# Interface mutations in a minibinder against a Caldivirga BsuPI domain protein

The target was an intracellular proteinase inhibitor BsuPI domain-containing protein from Caldivirga, possibly a single domain of it.

Target sequence: MGKCIVQVDRRKFKLGEVVYIMLTNISDRALYIGSWQVLDSSSGVVFTMEPPQVLIPPSSSIMVTWFQVNNEGAQVKSGKYEIVWKPRDEDGNEYSCSTQIEVT

Starting minibinder, 91 residues: SKLSPEETKKLLKKLIEEFYEKIEKSGKEDKLVDEKAKELLKKMPDVLKSANEIQNYVLETPDPEKRKRFFKVGQKLIKKLKKLNAEKKAQ

Here is the predicted structure of the unmutated complex.
Amino acid sequence: MGKCIVQVDRRKFKLGEVVYIMLTNISDRALYIGSWQVLDSSSGVVFTMEPPQVLIPPSSSIMVTWFQVNNEGAQVKSGKYEIVWKPRDEDGNEYSCSTQIEVT
Amino acid sequence: SKLSPEETKKLLKKLIEEFYEKIEKSGKEDKLVDEKAKELLKKMPDVLKSANEIQNYVLETPDPEKRKRFFKVGQKLIKKLKKLNAEKKAQ
């Protein structure tokens, strides 16, 4: 049984397009939304979002965006990326939910 | 002289708080976005490394209606920053 779902508005994006990312809490517990990262299939983490102080109740969602900017402030290259989100419940259990996109 | 990473985060947070206070009091969002983007790049040329701090400020806003408005404005700000930064590097 999954605890969260990560969804995106599209599977494929042109260079520079905004990526809309939604986390949904499908557990029966409140979740601190935690951090999320964008991983390049070949080179690892390209972007990391530090965790905000946000708790969402069961069945609730939150939306964030990725502007295709890496941690150096530069536009990422074409490729396949994974968006990984690691929410945490109030007991301290960490979960991992992800989805894949392609930038062309 | 350059700021430390901690000083940079404090300065960015202060500038973003000032921005959203003005947004809340005014309906001139596009003008304020343009002005703030130029100010941020002048004071912090590498501000895009910290773009997530702008989004976190919005996400931590308690009021849902204010958070929705601030989210849309923040997206315009980051978009403008990215555009202006690219124009600067092309020179």

The site combined target strand residues, including Y20, F47 to M49 and I62 to T65, with loops at E50 to V54 and around F67 to G73. The binder faced it with helices 3 and 4. Each design was made from the incumbent, the best design so far. All structures and changes in binding were computed, not measured.

## N56H + Q75E

Binder N56, on helix 3, hydrogen-bonded to the target's E50 backbone and touched P52, while binder Q75, on helix 4, contacted target T65 and F67. When both mutations were introduced, predicted binding was improved. H56 kept the backbone bond and added packing against E50, and E75 traded T65 for a hydrogen bond to target Y20. Either could have supplied the gain, and both were carried forward.

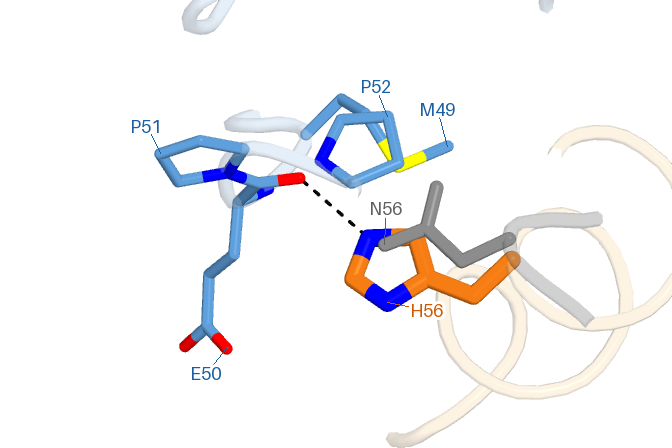
N56H beside target E50 and P52, with the old side chain gray, the new one orange and target residues blue. These views use one predicted model apiece and draw its polar contacts as dashes; the discussion ignores those that don't recur across predictions.

## Q55Y

Binder Q55, on helix 3, lay against target M49 and hydrogen-bonded to T65, including its backbone. When tyrosine was introduced, predicted binding declined sharply. No reliable complex emerged, perhaps because the bulky ring could not reproduce the amide's bonding geometry.

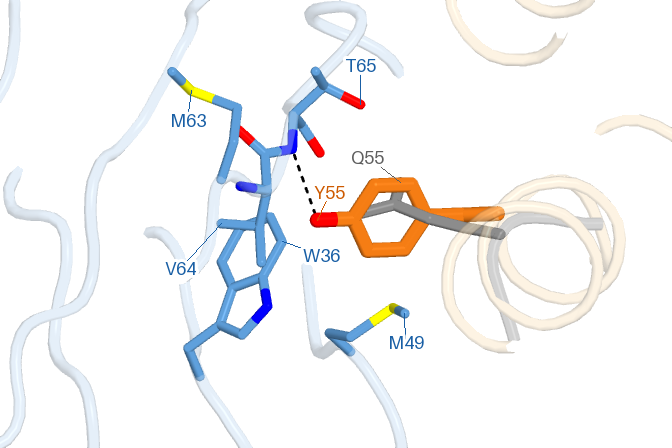
Q55Y with target M49, V64 and T65.

## L59M

Binder L59, on helix 3, rested on target I62 and V64. Where L59M was made, modelled affinity fell steeply. The binder could not be placed with confidence, suggesting that this hydrophobic patch suited branched leucine better than longer, more flexible methionine.

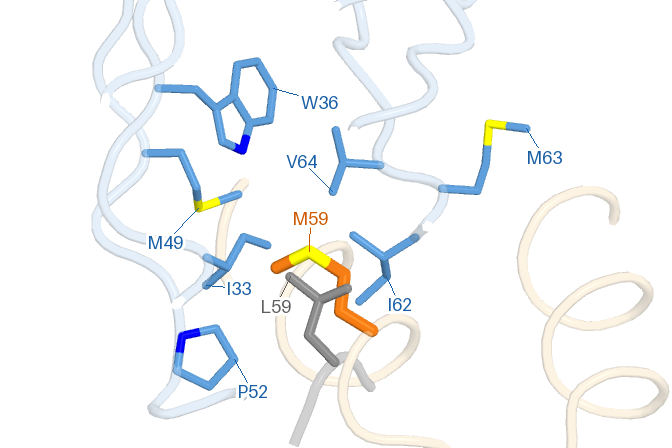
L59M with target P52, I62 and V64.

## E60Q + I78V

Binder E60, on helix 3, touched target P52 and Q53 and bonded to the Q53 backbone; binder I78, on helix 4, met target F67. Together, the mutations disfavored predicted binding. V78 still reached F67, but Q60 only grazed P52, and binder H56 lost its hold on target E50. These losses pointed toward position 60, although the pair could not establish that.

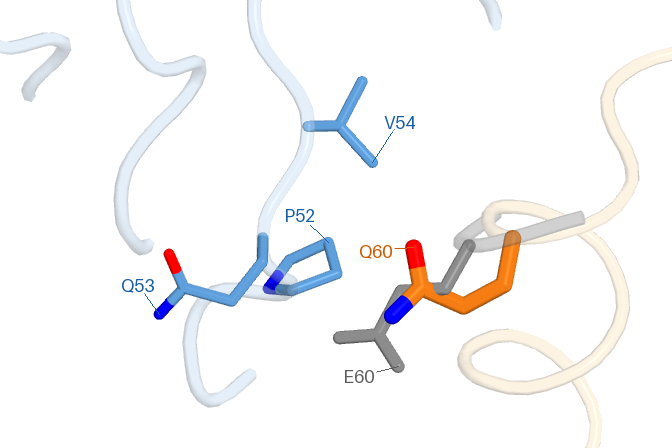
E60Q with target P52, Q53 and V54.

## K49Y

Binder K49, on helix 3, formed a salt bridge with target E72. When tyrosine was substituted, predicted binding was greatly weakened. No dependable arrangement was found, and removing a positive charge beside the acidic loop residue was a plausible cause.

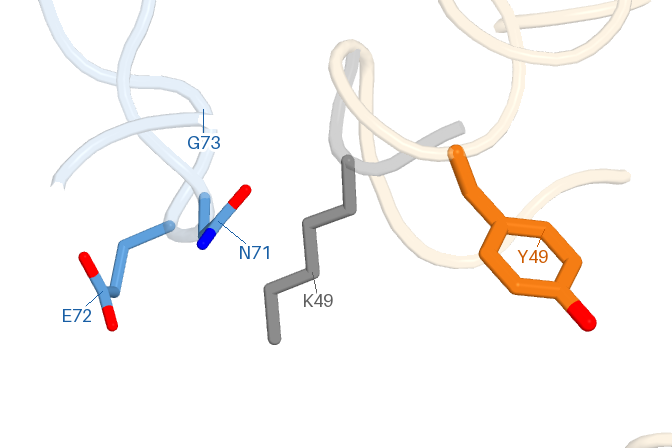
K49Y with target N71, E72 and G73.

## H56R + K82Q

Binder H56 engaged target E50 and P52. Binder K82, on helix 4, touched target V69 and hydrogen-bonded to the F67 backbone and the target's own Q75. When both were replaced, computed binding declined severely. The binder's placement was uncertain, so neither mutation could be singled out.

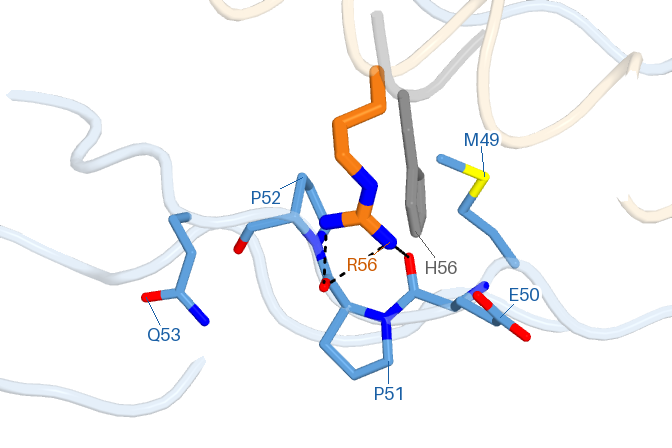
H56R with target M49 through Q53.

## E60Q

This design changed only binder E60, the partner of the target's Q53 backbone. With E60Q alone, predicted affinity slipped. Q60 merely brushed the loop, and binder H56 again lost its bond to target E50. This mutation therefore sufficed for a loss, possibly because the carboxylate was the better hydrogen-bond acceptor and steadied neighboring contacts.

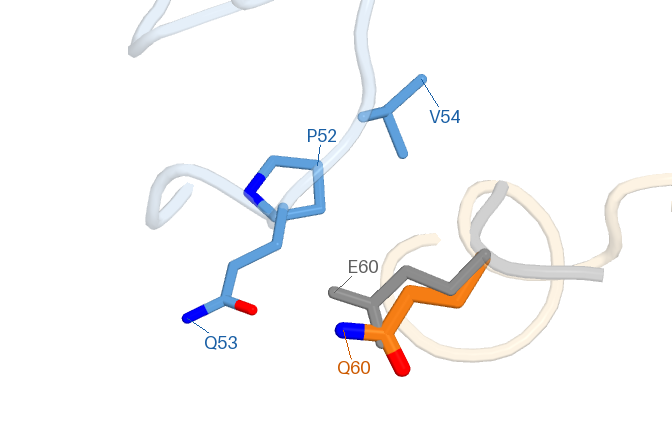
E60Q beside the target loop from P52 to V54.

## E75Q + K79I

On helix 4, binder E75 bonded to target Y20, and both E75 and K79 leaned on target F67. The two mutations strongly disfavored modelled binding. No convincing complex formed. A weaker bond to Y20 or a poor fit of branched isoleucine could have contributed, but the effects were not separated.

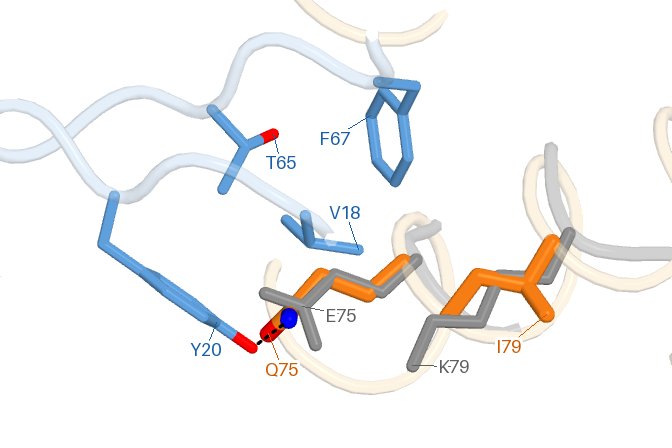
E75Q + K79I with target Y20, T65 and F67.

## E60S + K82A

Binder E60 and K82 bonded to the target backbone at Q53 and F67, respectively. When both were shortened, predicted binding was much weakened. The binding mode was unresolved, conceivably because the small side chains fell short of both loops.

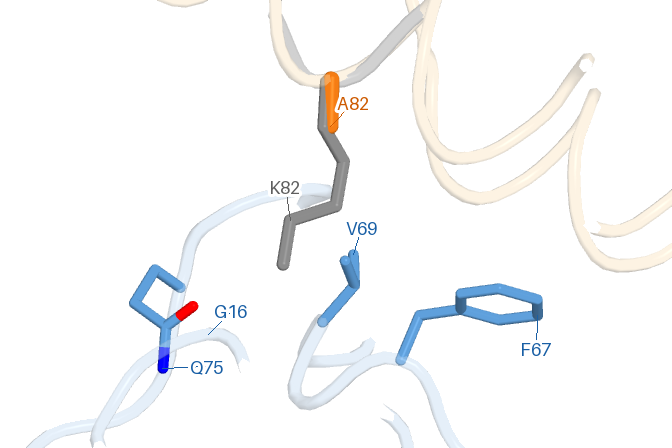
K82A, with the variant laid onto the earlier design's pose, near target F67, V69 and Q75.

## E60R

Binder E60 lay along target P52 and Q53, accepting a backbone hydrogen bond. When arginine was introduced, expected binding dropped sharply. No trustworthy placement resulted. Arginine's side chain donates hydrogen bonds, so the loss was consistent with a need for a strong acceptor here.

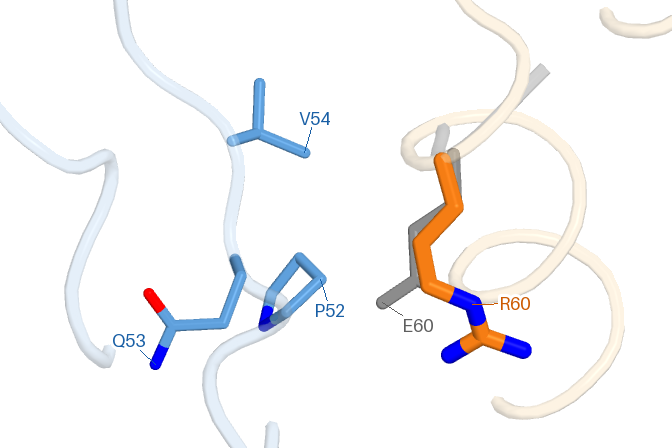
E60R with target P52, Q53 and V54.

## K82V

Binder K82 reached target F67, V69 and Q75. Where valine replaced it, predicted affinity fell far below the incumbent's. The interface could not be modelled reliably; valine presumably gave up lysine's hydrogen bonds without compensating contacts.

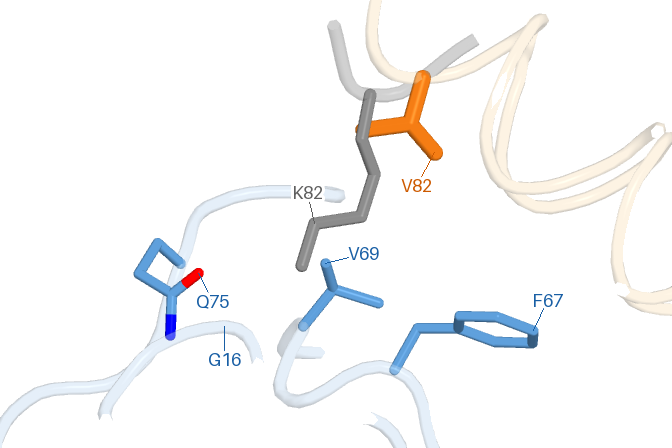
K82V with target F67, V69 and Q75.

## K82L

The same binder lysine, with its bonds to target F67 and Q75, was next changed to leucine. This mutation favored predicted binding, and the design became the incumbent. L82 packed against F67, while binder L48 gained contact with target N71 and E72. The lysine's bonds were thus dispensable, and leucine probably reached nonpolar surface that the shorter, less helix-friendly valine could not.

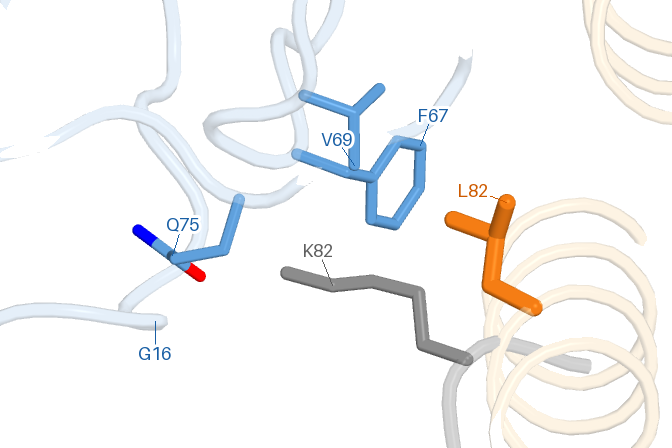
K82L with target F67, V69 and Q75.

## L48I + I78V

Binder L48, on helix 3, touched target N71, E72 and G73, and binder I78 touched target F67. When both mutations were introduced, predicted binding was greatly improved, and both were kept. I48 retained N71 and G73, V78 retained F67, and binder Q55 gained packing against target V64. The helices may have seated better, but these modest changes did not explain so large a gain, and neither mutation was tested alone.

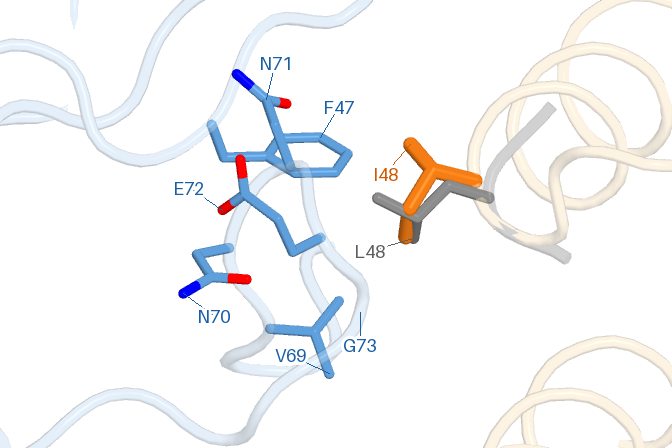
L48I with target N71, E72 and G73.

## Q55D + F71L

Binder Q55 contacted target M49, V64 and the T65 backbone, while binder F71, on helix 4, covered target Y20, M63 and T65. Where both were mutated, computed affinity dropped steeply. L71 kept the same partners; D55 bonded to T65 but lost the backbone bond and the packing. Binder E60 also lost its bond to target Q53. Aspartate may have been too short, although losing the aromatic ring could also have mattered.

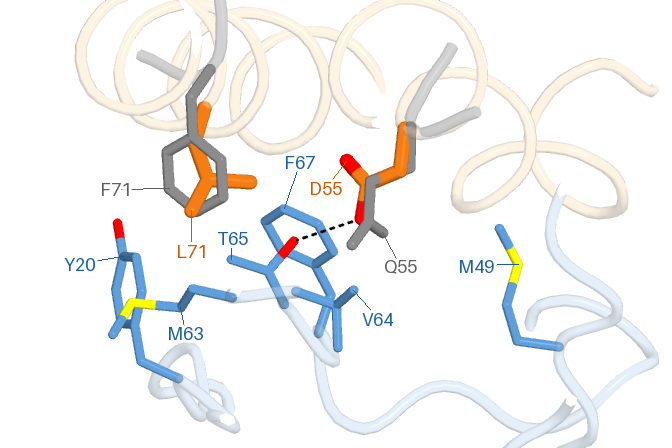
Q55D + F71L with target Y20, M49, M63, V64 and T65.

## Q55Y + H56W

Binder Q55 and H56 both touched target M49 and bonded to the backbone at T65 and E50, respectively. The two aromatic replacements heavily disfavored predicted binding. No credible complex was obtained. Since Q55Y alone had been damaging earlier, little could be inferred about tryptophan.

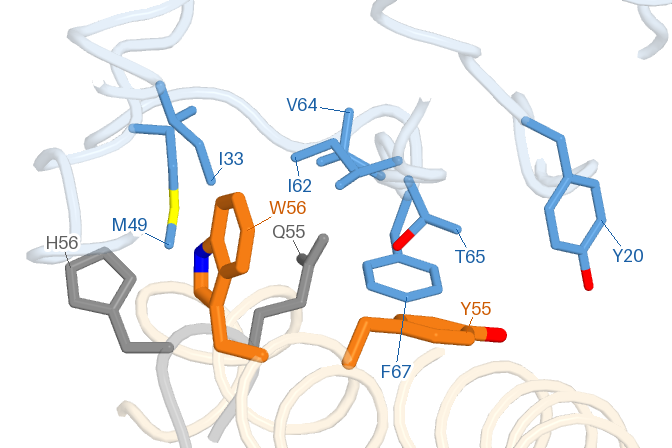
Q55Y + H56W with target M49, I62, V64 and T65.

## I48F + E60Q

Binder I48 sat against target N71 and G73, and binder E60 held the target's Q53 backbone. When both mutations were introduced, predicted binding was severely weakened. F48 contacted target V69 instead, and Q60 only skimmed P52 and V54. The ring may have fitted the loop poorly, compounding the earlier cost of E60Q.

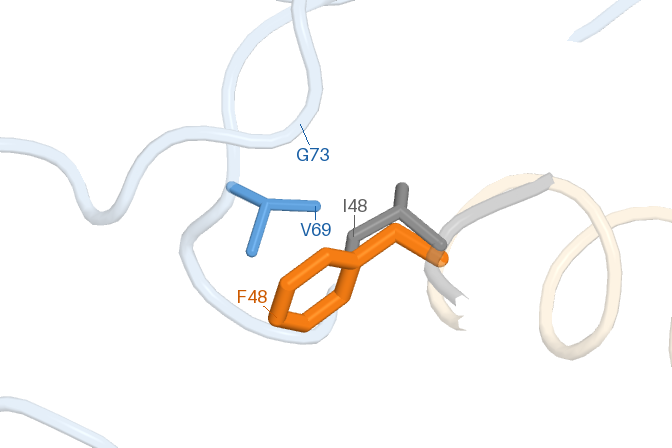
I48F, with the old binder laid onto the new pose, near target V69 and G73.

## The resulting design

The best design carried L48I + N56H + Q75E + I78V + K82L. Its interface was modelled with confidence, and its predicted binding far exceeded that of the start.

Final sequence: SKLSPEETKKLLKKLIEEFYEKIEKSGKEDKLVDEKAKELLKKMPDVIKSANEIQHYVLETPDPEKRKRFFKVGEKLVKKLLKLNAEKKAQ

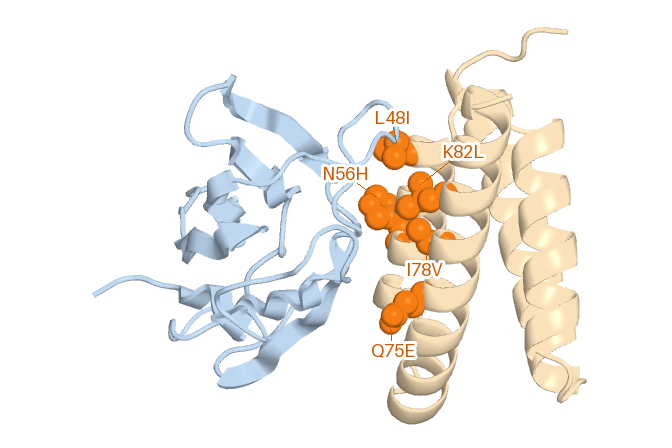
The whole final complex, with the target pale blue, the binder pale orange and side chains that differ from the start as orange spheres.

The predictions favored a helix 3 that hydrogen-bonded to the target backbone: binder N52 to T48, Q55 to T65, H56 to E50 and E60 to Q53. Alongside these, they favored leucine at binder position 59 against target I62 and V64, and the best design placed isoleucine at 48 against N71 and G73. On helix 4, the preferred arrangement set binder F71 and E75 against target Y20 and gathered binder V78, K79 and L82 around target F67.

The single changes to avoid, on these predictions, were tyrosine at binder position 49 or 55, methionine at 59, glutamine or arginine at 60, and valine at 82. The other unfavorable mutations were seen only in pairs. Overall, the predictions favored polar side chains able to reach the target backbone and nonpolar ones closely matched to the surface in length and branching.